Scientist: A tyrosine at the end of a helix stands out in this site on the SpoIIAA-like protein from Pontibacter akesuensis.

The target is: MIIYHNSIITLDYNPATDILSVALPDMQAHSISEVEHCLDIIAEHIVSYDVKKLLLDSSKAVVEVGDEAYRSLILQFSRQLMKTRLQKVARIATPVASQEHRANLVAEEVHQLNPAVAYENFTGRAAALDWLLL

The starting antibody Fv, numbered sequentially along each chain, is: VH: QVQLVESGGGLVKPGGSLRLSCAASGFTFSSVIMSWVRQAPGKGLEWVGRILVKELDYTTDYAAPVKGRFTFSRDDSKNTLYLQMSSLKTEDTALYYCTTEHETLPKSLLGFDYWGQGTLVTVSS VL: DIQMTQSPSSLSASVGDRVTITCRASQSVKRMLNWYQQKPGKAPKFLIYAASRLAGGVPSRFRGSGSGTDFTLTISSLQPEDFATYYCQQAFTLPLTFGQGTKVEIK

In silico complex, binder last:
Amino acid sequence: MIIYHNSIITLDYNPATDILSVALPDMQAHSISEVEHCLDIIAEHIVSYDVKKLLLDSSKAVVEVGDEAYRSLILQFSRQLMKTRLQKVARIATPVASQEHRANLVAEEVHQLNPAVAYENFTGRAAALDWLLL
Amino acid sequence: QVQLVESGGGLVKPGGSLRLSCAASGFTFSSVIMSWVRQAPGKGLEWVGRILVKELDYTTDYAAPVKGRFTFSRDDSKNTLYLQMSSLKTEDTALYYCTTEHETLPKSLLGFDYWGQGTLVTVSS
Amino acid sequence: DIQMTQSPSSLSASVGDRVTITCRASQSVKRMLNWYQQKPGKAPKFLIYAASRLAGGVPSRFRGSGSGTDFTLTISSLQPEDFATYYCQQAFTLPLTFGQGTKVEIK
């Protein structure tokens, strides 16, 4: 069911599976502060719904920011998620190889900070959902 | 300043029909999910349903007692929410509120932060 | 459907009293519990969301607490303007459901 919507993100939560699904924004169309606000909204809903499983759809996420700005956003979001009971994160990859390389470097850094959260990267939604249900 | 004004309430016989309107101002109506909540005289609040935005195909969710009898619609060019009621029953007698979640607070679409003053629907023989 | 039960159904209190209203869900709603204030002849006013977070402009004497099935609204020092009926509402799943209300009367 849709639990949040604005011009940037839509949050879809399934109480039966405890999966929160989010399509990540196209940062070319939006400011860094708008994206940061959306990440805060996601974290708040994970806390309030006590979400254990997160699906991040990055398939349309085009990020035209410097590597340090990107890293800073994702680390800040990761620190907010460390305060939650989240167990698994599945990410659907962007088709842009250079952005995937940067994302993988930051994801390794995030995992070192919180190795208890299982993280997997996928090319399709169906495989990501199947993995979250294991 | 967010404002919601309901209209179109009145007296109707069982089996009848009625159309309610909710005029909105002070926010970007087209980006906000809208709901109807009703209150029978001297009773508590009851959720009637919601209508999503254009980007979500104007999908509707209805409470079981009204499903198949009530239809929500919206005209984003007129900043107006509609409730078409048919096959009305005496238990539909209530003050009908339109409600919204304003983008500034709270961030959950399942809360009702702004309310109109309501329009009274009385269903009696 | 998730049933919401409030207690008490009504109470009378003096200005300055601490008032406690409870709300119980028939199954866990996690932290997705909202509170509303409704004065006679007026629309409901959004008071608290996500169990404990104050809506804009709500005085700090209002406090929400709880998670899962058991929730509490507390008014630490009752004021004359707090005469109203208070409703809880679960925001965890559809259909959205309200408690039956708690009427607070000020002597």

Colleague: That is target Y49, which the light chain surrounds while the heavy chain meets the target's N-terminal strand. All structures and outcomes here are computed and may not reflect real binding.

Scientist: Would heavy-chain L109R with light-chain F92Y make a stronger or weaker candidate?

Colleague: Neither; the prediction is about equivalent, so the starting design remains our reference, the best so far. In CDR-L3, Y92 keeps phenylalanine's packing on target Y13, P15 and Y49 and hydrogen-bonds to Y13. In CDR-H3, L109 only grazes the target, and arginine finds no steady contact.

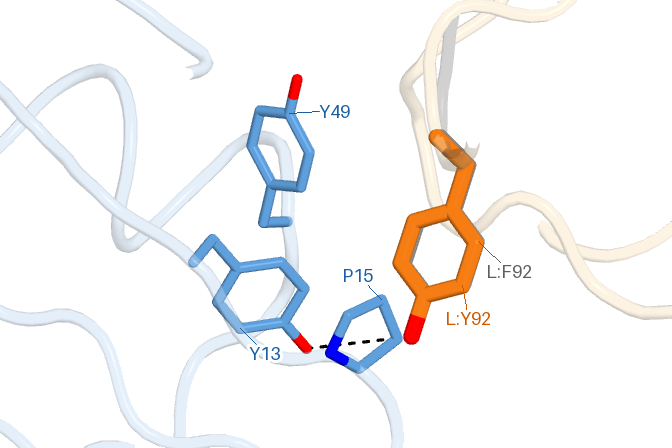
Light-chain F92Y beside target Y13, P15 and Y49, with the old side chain gray, the new orange and target residues blue. Dashes in these pictures mark polar contacts in a single prediction; the text counts only contacts that most of the models share.

Scientist: Would heavy-chain K107P with L109N strengthen the grip?

Colleague: Yes, predicted binding improves, and both carry forward. Position 107 shifts from brushing target I41 and E44 to brushing H45 and S48, while N109 scarcely reaches target I3. Such faint contacts explain little, though proline may stiffen CDR-H3.

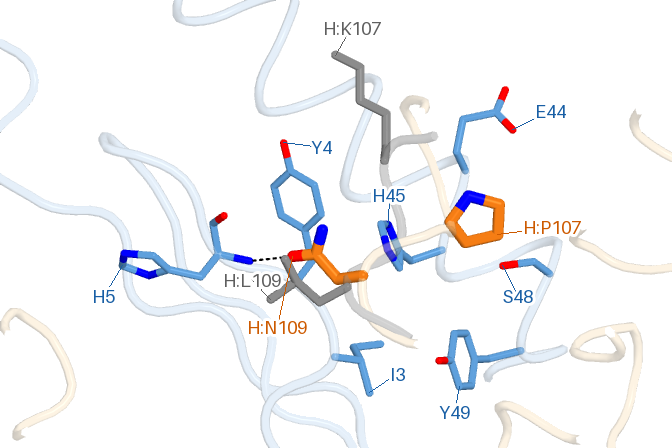
Heavy-chain K107P and L109N near target I3, Y4, E44, H45 and S48.

Scientist: Do light-chain R31L and R53P compromise binding?

Colleague: No, the variant is predicted to match the reference, which stays. In CDR-L1, L31 keeps the backbone hydrogen bond and packing with target S48 and adds V47. In CDR-L2, proline gives up the salt bridge to target E44. Either that bridge matters little or the new packing offsets it.

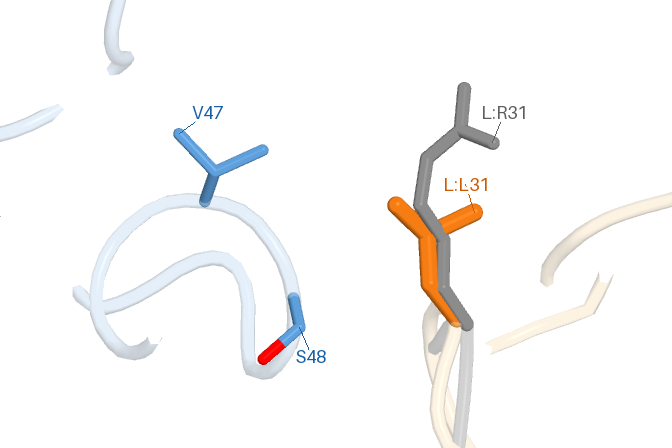
Light-chain R31L beside target V47 and S48.

Scientist: Is the light-chain L94F variant stronger or weaker?

Colleague: Stronger, by prediction, and it becomes the reference. Both side chains pack on target M1, but a broad ring probably suits the flexible methionine better. Elsewhere, heavy-chain S108 gains a backbone hydrogen bond to target H45, while heavy-chain V53 leaves target H5.

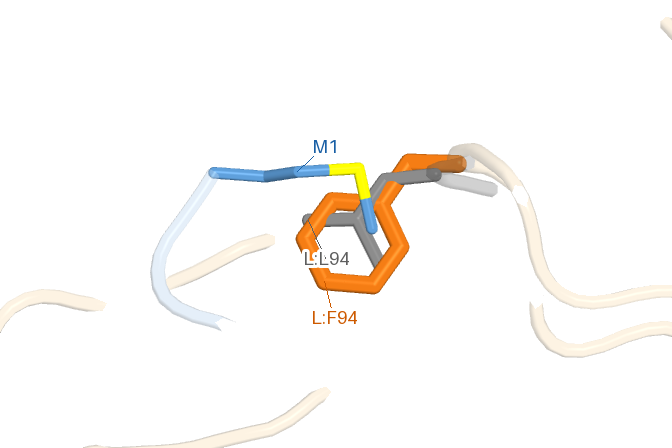
Light-chain L94F against target M1.

Scientist: Would heavy-chain N109F with light-chain L96F tighten the hold?

Colleague: Yes, modelled binding strengthens, and both are kept. Neither old residue has a steady contact. Now F109 lies against target E44, H45 and S48 on the helix, and F96 joins the packing on target M1. Both rings plausibly fill unused space, but their contributions can't be separated.

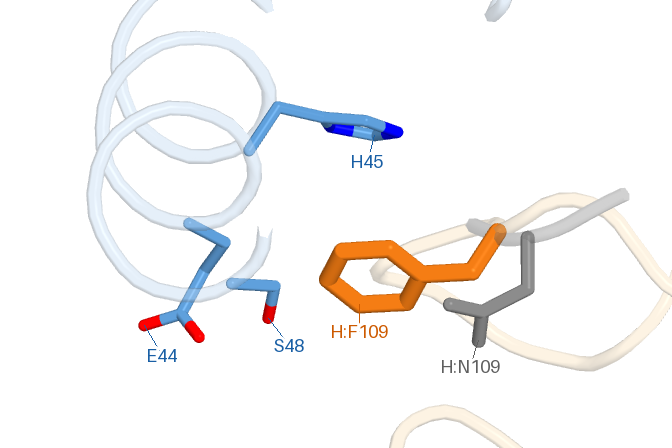
Heavy-chain N109F with target E44, H45 and S48.

Scientist: Does heavy-chain L56N compromise binding?

Colleague: Yes, severely in the prediction, so it is dropped. This CDR-H2 leucine packs on target I2 and H5, whereas asparagine merely skims H5 and T10. Heavy-chain V53 returns to target H5, but light-chain K30 loses the reference's salt bridge to target D50. The strand apparently needs nonpolar cover here.

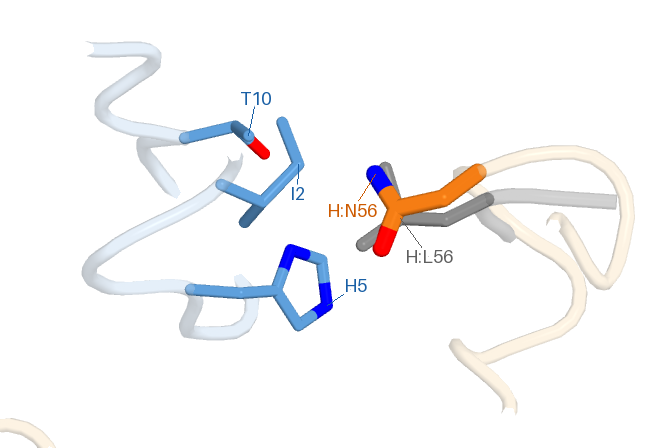
Heavy-chain L56N near target I2, H5 and T10.

Scientist: Would heavy-chain R50K with L52I be stronger or weaker?

Colleague: Much weaker, the prediction says, so the reference stands. In CDR-H2, R50 hydrogen-bonds to the backbone of target I2 and L52 packs on that residue. Lysine hardly reaches it, isoleucine loses steady contact, and the light chain's salt bridges to target D50 and E44 disappear. Reach and shape seem to matter even when charge and greasiness are preserved.

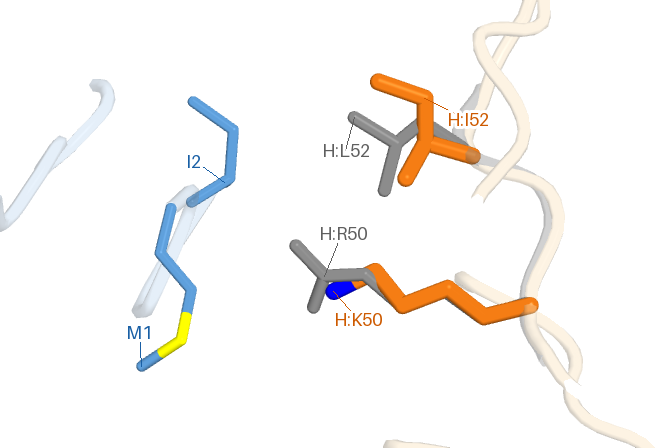
Heavy-chain R50K and L52I near target M1 and I2.

Scientist: Would light-chain F92L strengthen the grip?

Colleague: No, the expected grip weakens sharply, and F92 stays. Its ring spans target Y13, P15 and Y49, while leucine keeps only Y49. Light-chain K30 trades target D50 for D18 and the Y49 backbone. This patch seems to need a ring's breadth, consistent with the tolerated tyrosine.

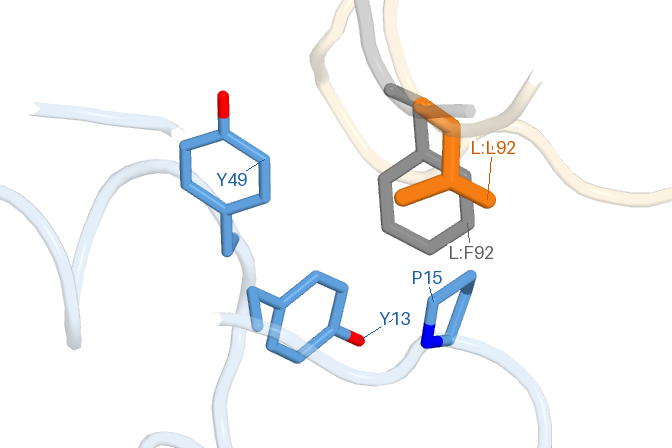
Light-chain F92L with target Y13, P15 and Y49.

Scientist: Do heavy-chain L56F and light-chain T93L compromise binding?

Colleague: Yes, predicted binding falls steeply, and neither is kept. In the reference, L56 rests on target I2 and H5, and T93 on target P15. The variant has no reliable modelled placement, so crowding by either larger side chain is only a guess.

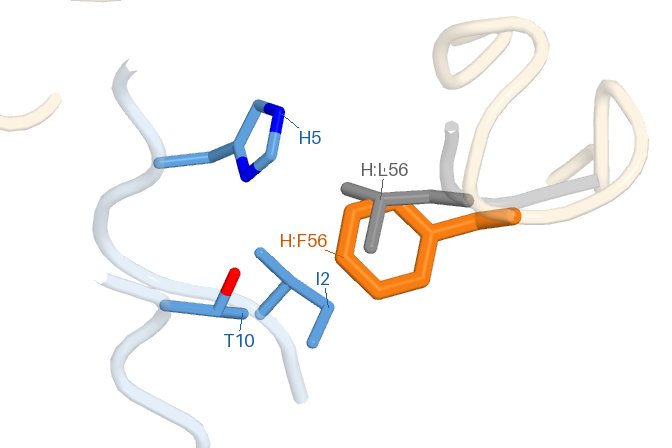
Heavy-chain L56F with target I2, H5 and T10.

Scientist: Are heavy-chain T104P and L105N with light-chain M32I stronger or weaker?

Colleague: Stronger, as modelled, and all three enter the reference. Position 104, previously without steady contact, makes a backbone hydrogen bond to target Y4 and packs on N6, perhaps because proline shapes the loop. Position 105 remains unengaged, and I32 keeps methionine's packing on target S48 and Y49. Heavy-chain F109 also reaches target Y49, although light-chain K30 loses its bridge to target D50. No single mutation can claim the gain.

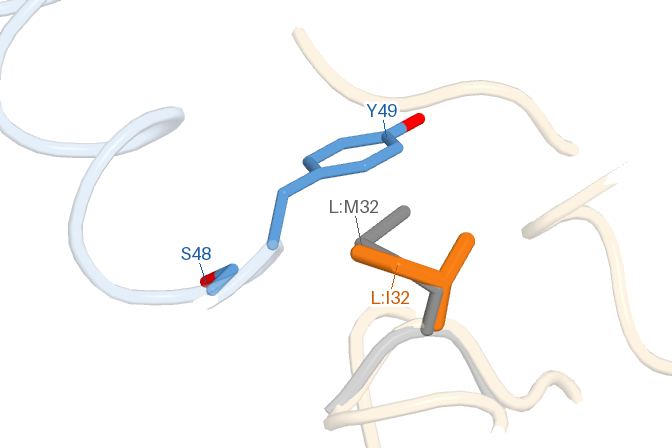
Light-chain M32I beside target S48 and Y49.

Scientist: Would heavy-chain I33W and P104T with light-chain F94I improve the hold?

Colleague: No, it is predicted to weaken, so the reference stays. In CDR-H1, I33 just grazes target I2, while tryptophan spreads from I2 to H5. However, T104 loses target Y4 and N6, and heavy-chain F109 leaves target Y49. I94 still meets target M1, but without a ring. Those losses may outweigh the new packing.

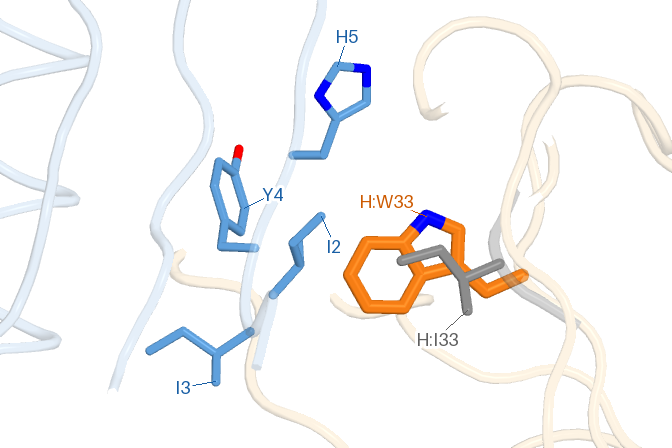
Heavy-chain I33W along target I2, I3, Y4 and H5.

Scientist: Does heavy-chain R50L with light-chain I32R and F92I compromise binding?

Colleague: Yes, badly in the prediction, and it is discarded. No trustworthy arrangement emerges, so the new contacts are unknown. The mutations remove the side chain that bonds to target I2, put a charge where I32 packs on target S48 and Y49, and take the ring off target Y13 and P15. Any could contribute.

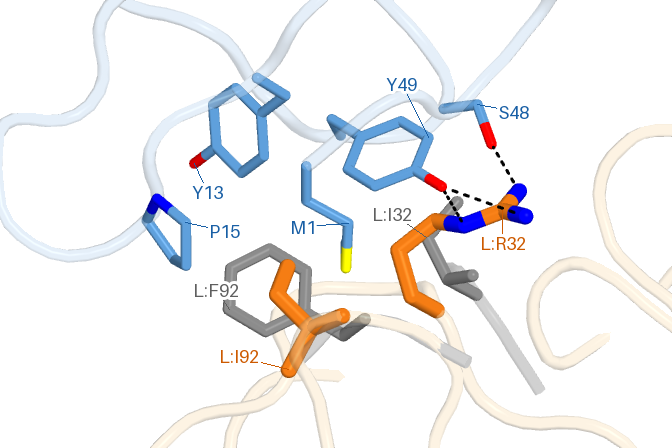
Light-chain F92I and I32R with target M1, Y13, P15, S48 and Y49.

Scientist: Is heavy-chain R50I with L110M stronger or weaker?

Colleague: Far weaker, by prediction, leaving the reference unchanged. Isoleucine's side chain cannot replace arginine's hydrogen bond to target I2. L110 packs on target I3, whereas methionine only brushes I2 and I3, and heavy-chain F109 loses target Y49. The hold on the strand seems to loosen at both positions.

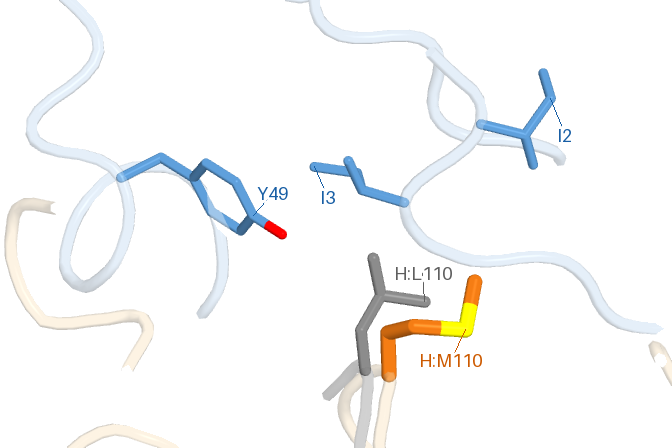
Heavy-chain L110M near target I2, I3 and Y49.

Scientist: Would heavy-chain R50H, S108A and L110S strengthen binding?

Colleague: No, computed binding drops greatly, so none is kept. A108 retains serine's packing on target Y4 and adds a backbone hydrogen bond to target H45. But the shorter histidine loses target I2, and small, polar S110 scarcely meets target I3 and Y49. Those losses are the likelier cause.

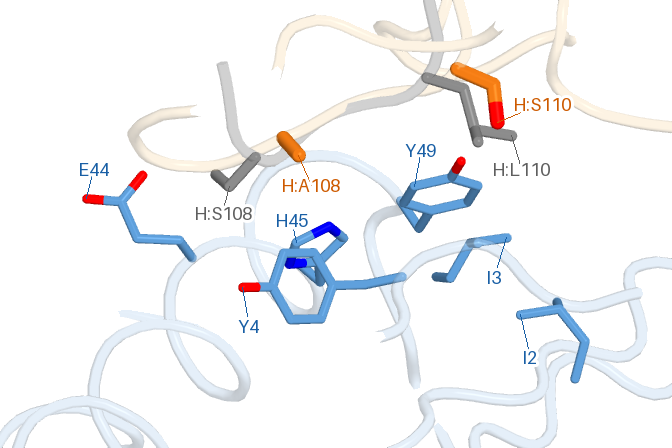
Heavy-chain S108A and L110S near target I2, I3, Y4, H45 and Y49.

Scientist: Does heavy-chain L52G with light-chain F92A and F94Y compromise binding?

Colleague: Yes, the predicted loss is large, and the reference holds. Glycine has no side chain to cover target I2, and alanine leaves only faint contacts with target M1, Y13 and P15. Y94 still packs on target M1. Light-chain K30 picks up target Y13 and D18, while heavy-chain F109 loses target Y49. The stripped packing probably dominates.

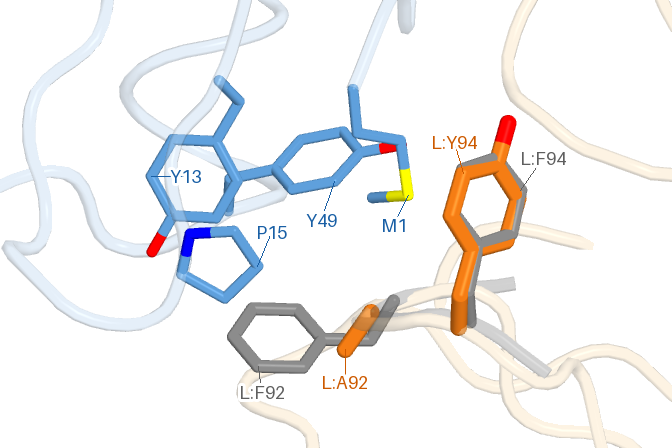
Light-chain F92A and F94Y with target M1, Y13, P15 and Y49.

Scientist: Which design is best overall?

Colleague: The one with heavy-chain T104P, L105N, K107P and L109F and light-chain M32I, L94F and L96F. Its predicted binding is far better than the start's, with a confidently modelled interface.

Its sequence is: VH: QVQLVESGGGLVKPGGSLRLSCAASGFTFSSVIMSWVRQAPGKGLEWVGRILVKELDYTTDYAAPVKGRFTFSRDDSKNTLYLQMSSLKTEDTALYYCTTEHEPNPPSFLGFDYWGQGTLVTVSS VL: DIQMTQSPSSLSASVGDRVTITCRASQSVKRILNWYQQKPGKAPKFLIYAASRLAGGVPSRFRGSGSGTDFTLTISSLQPEDFATYYCQQAFTFPFTFGQGTKVEIK

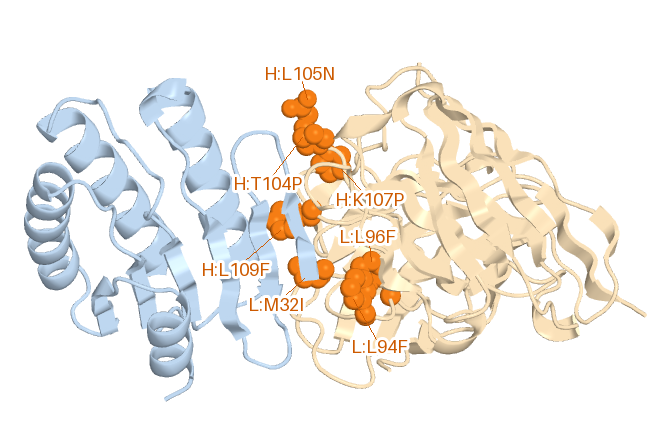
The final complex, with the target pale blue, the binder pale orange and side chains that differ from the start as orange spheres.

Scientist: What does this target want from a binder?

Colleague: The predictions favor a close, largely nonpolar fit over its N-terminal strand and helix. Single mutations support an aromatic ring at light-chain 92 across target Y13, P15 and Y49, phenylalanine at light-chain 94 on target M1, and leucine at heavy-chain 56 on target I2 and H5.

Combined mutations suggest keeping heavy-chain R50 for the target I2 backbone, and heavy-chain L52 and L110 for packing on the strand. They also favor heavy-chain P104 at target Y4, heavy-chain F109 on the helix and light-chain F96 on target M1. The light chain's salt bridges appear more negotiable.

The predictions argue against removing the ring at light-chain 92, making heavy-chain 56 polar, or replacing heavy-chain R50, though that arginine is never changed alone. Extra contacts elsewhere do not appear to repay those losses.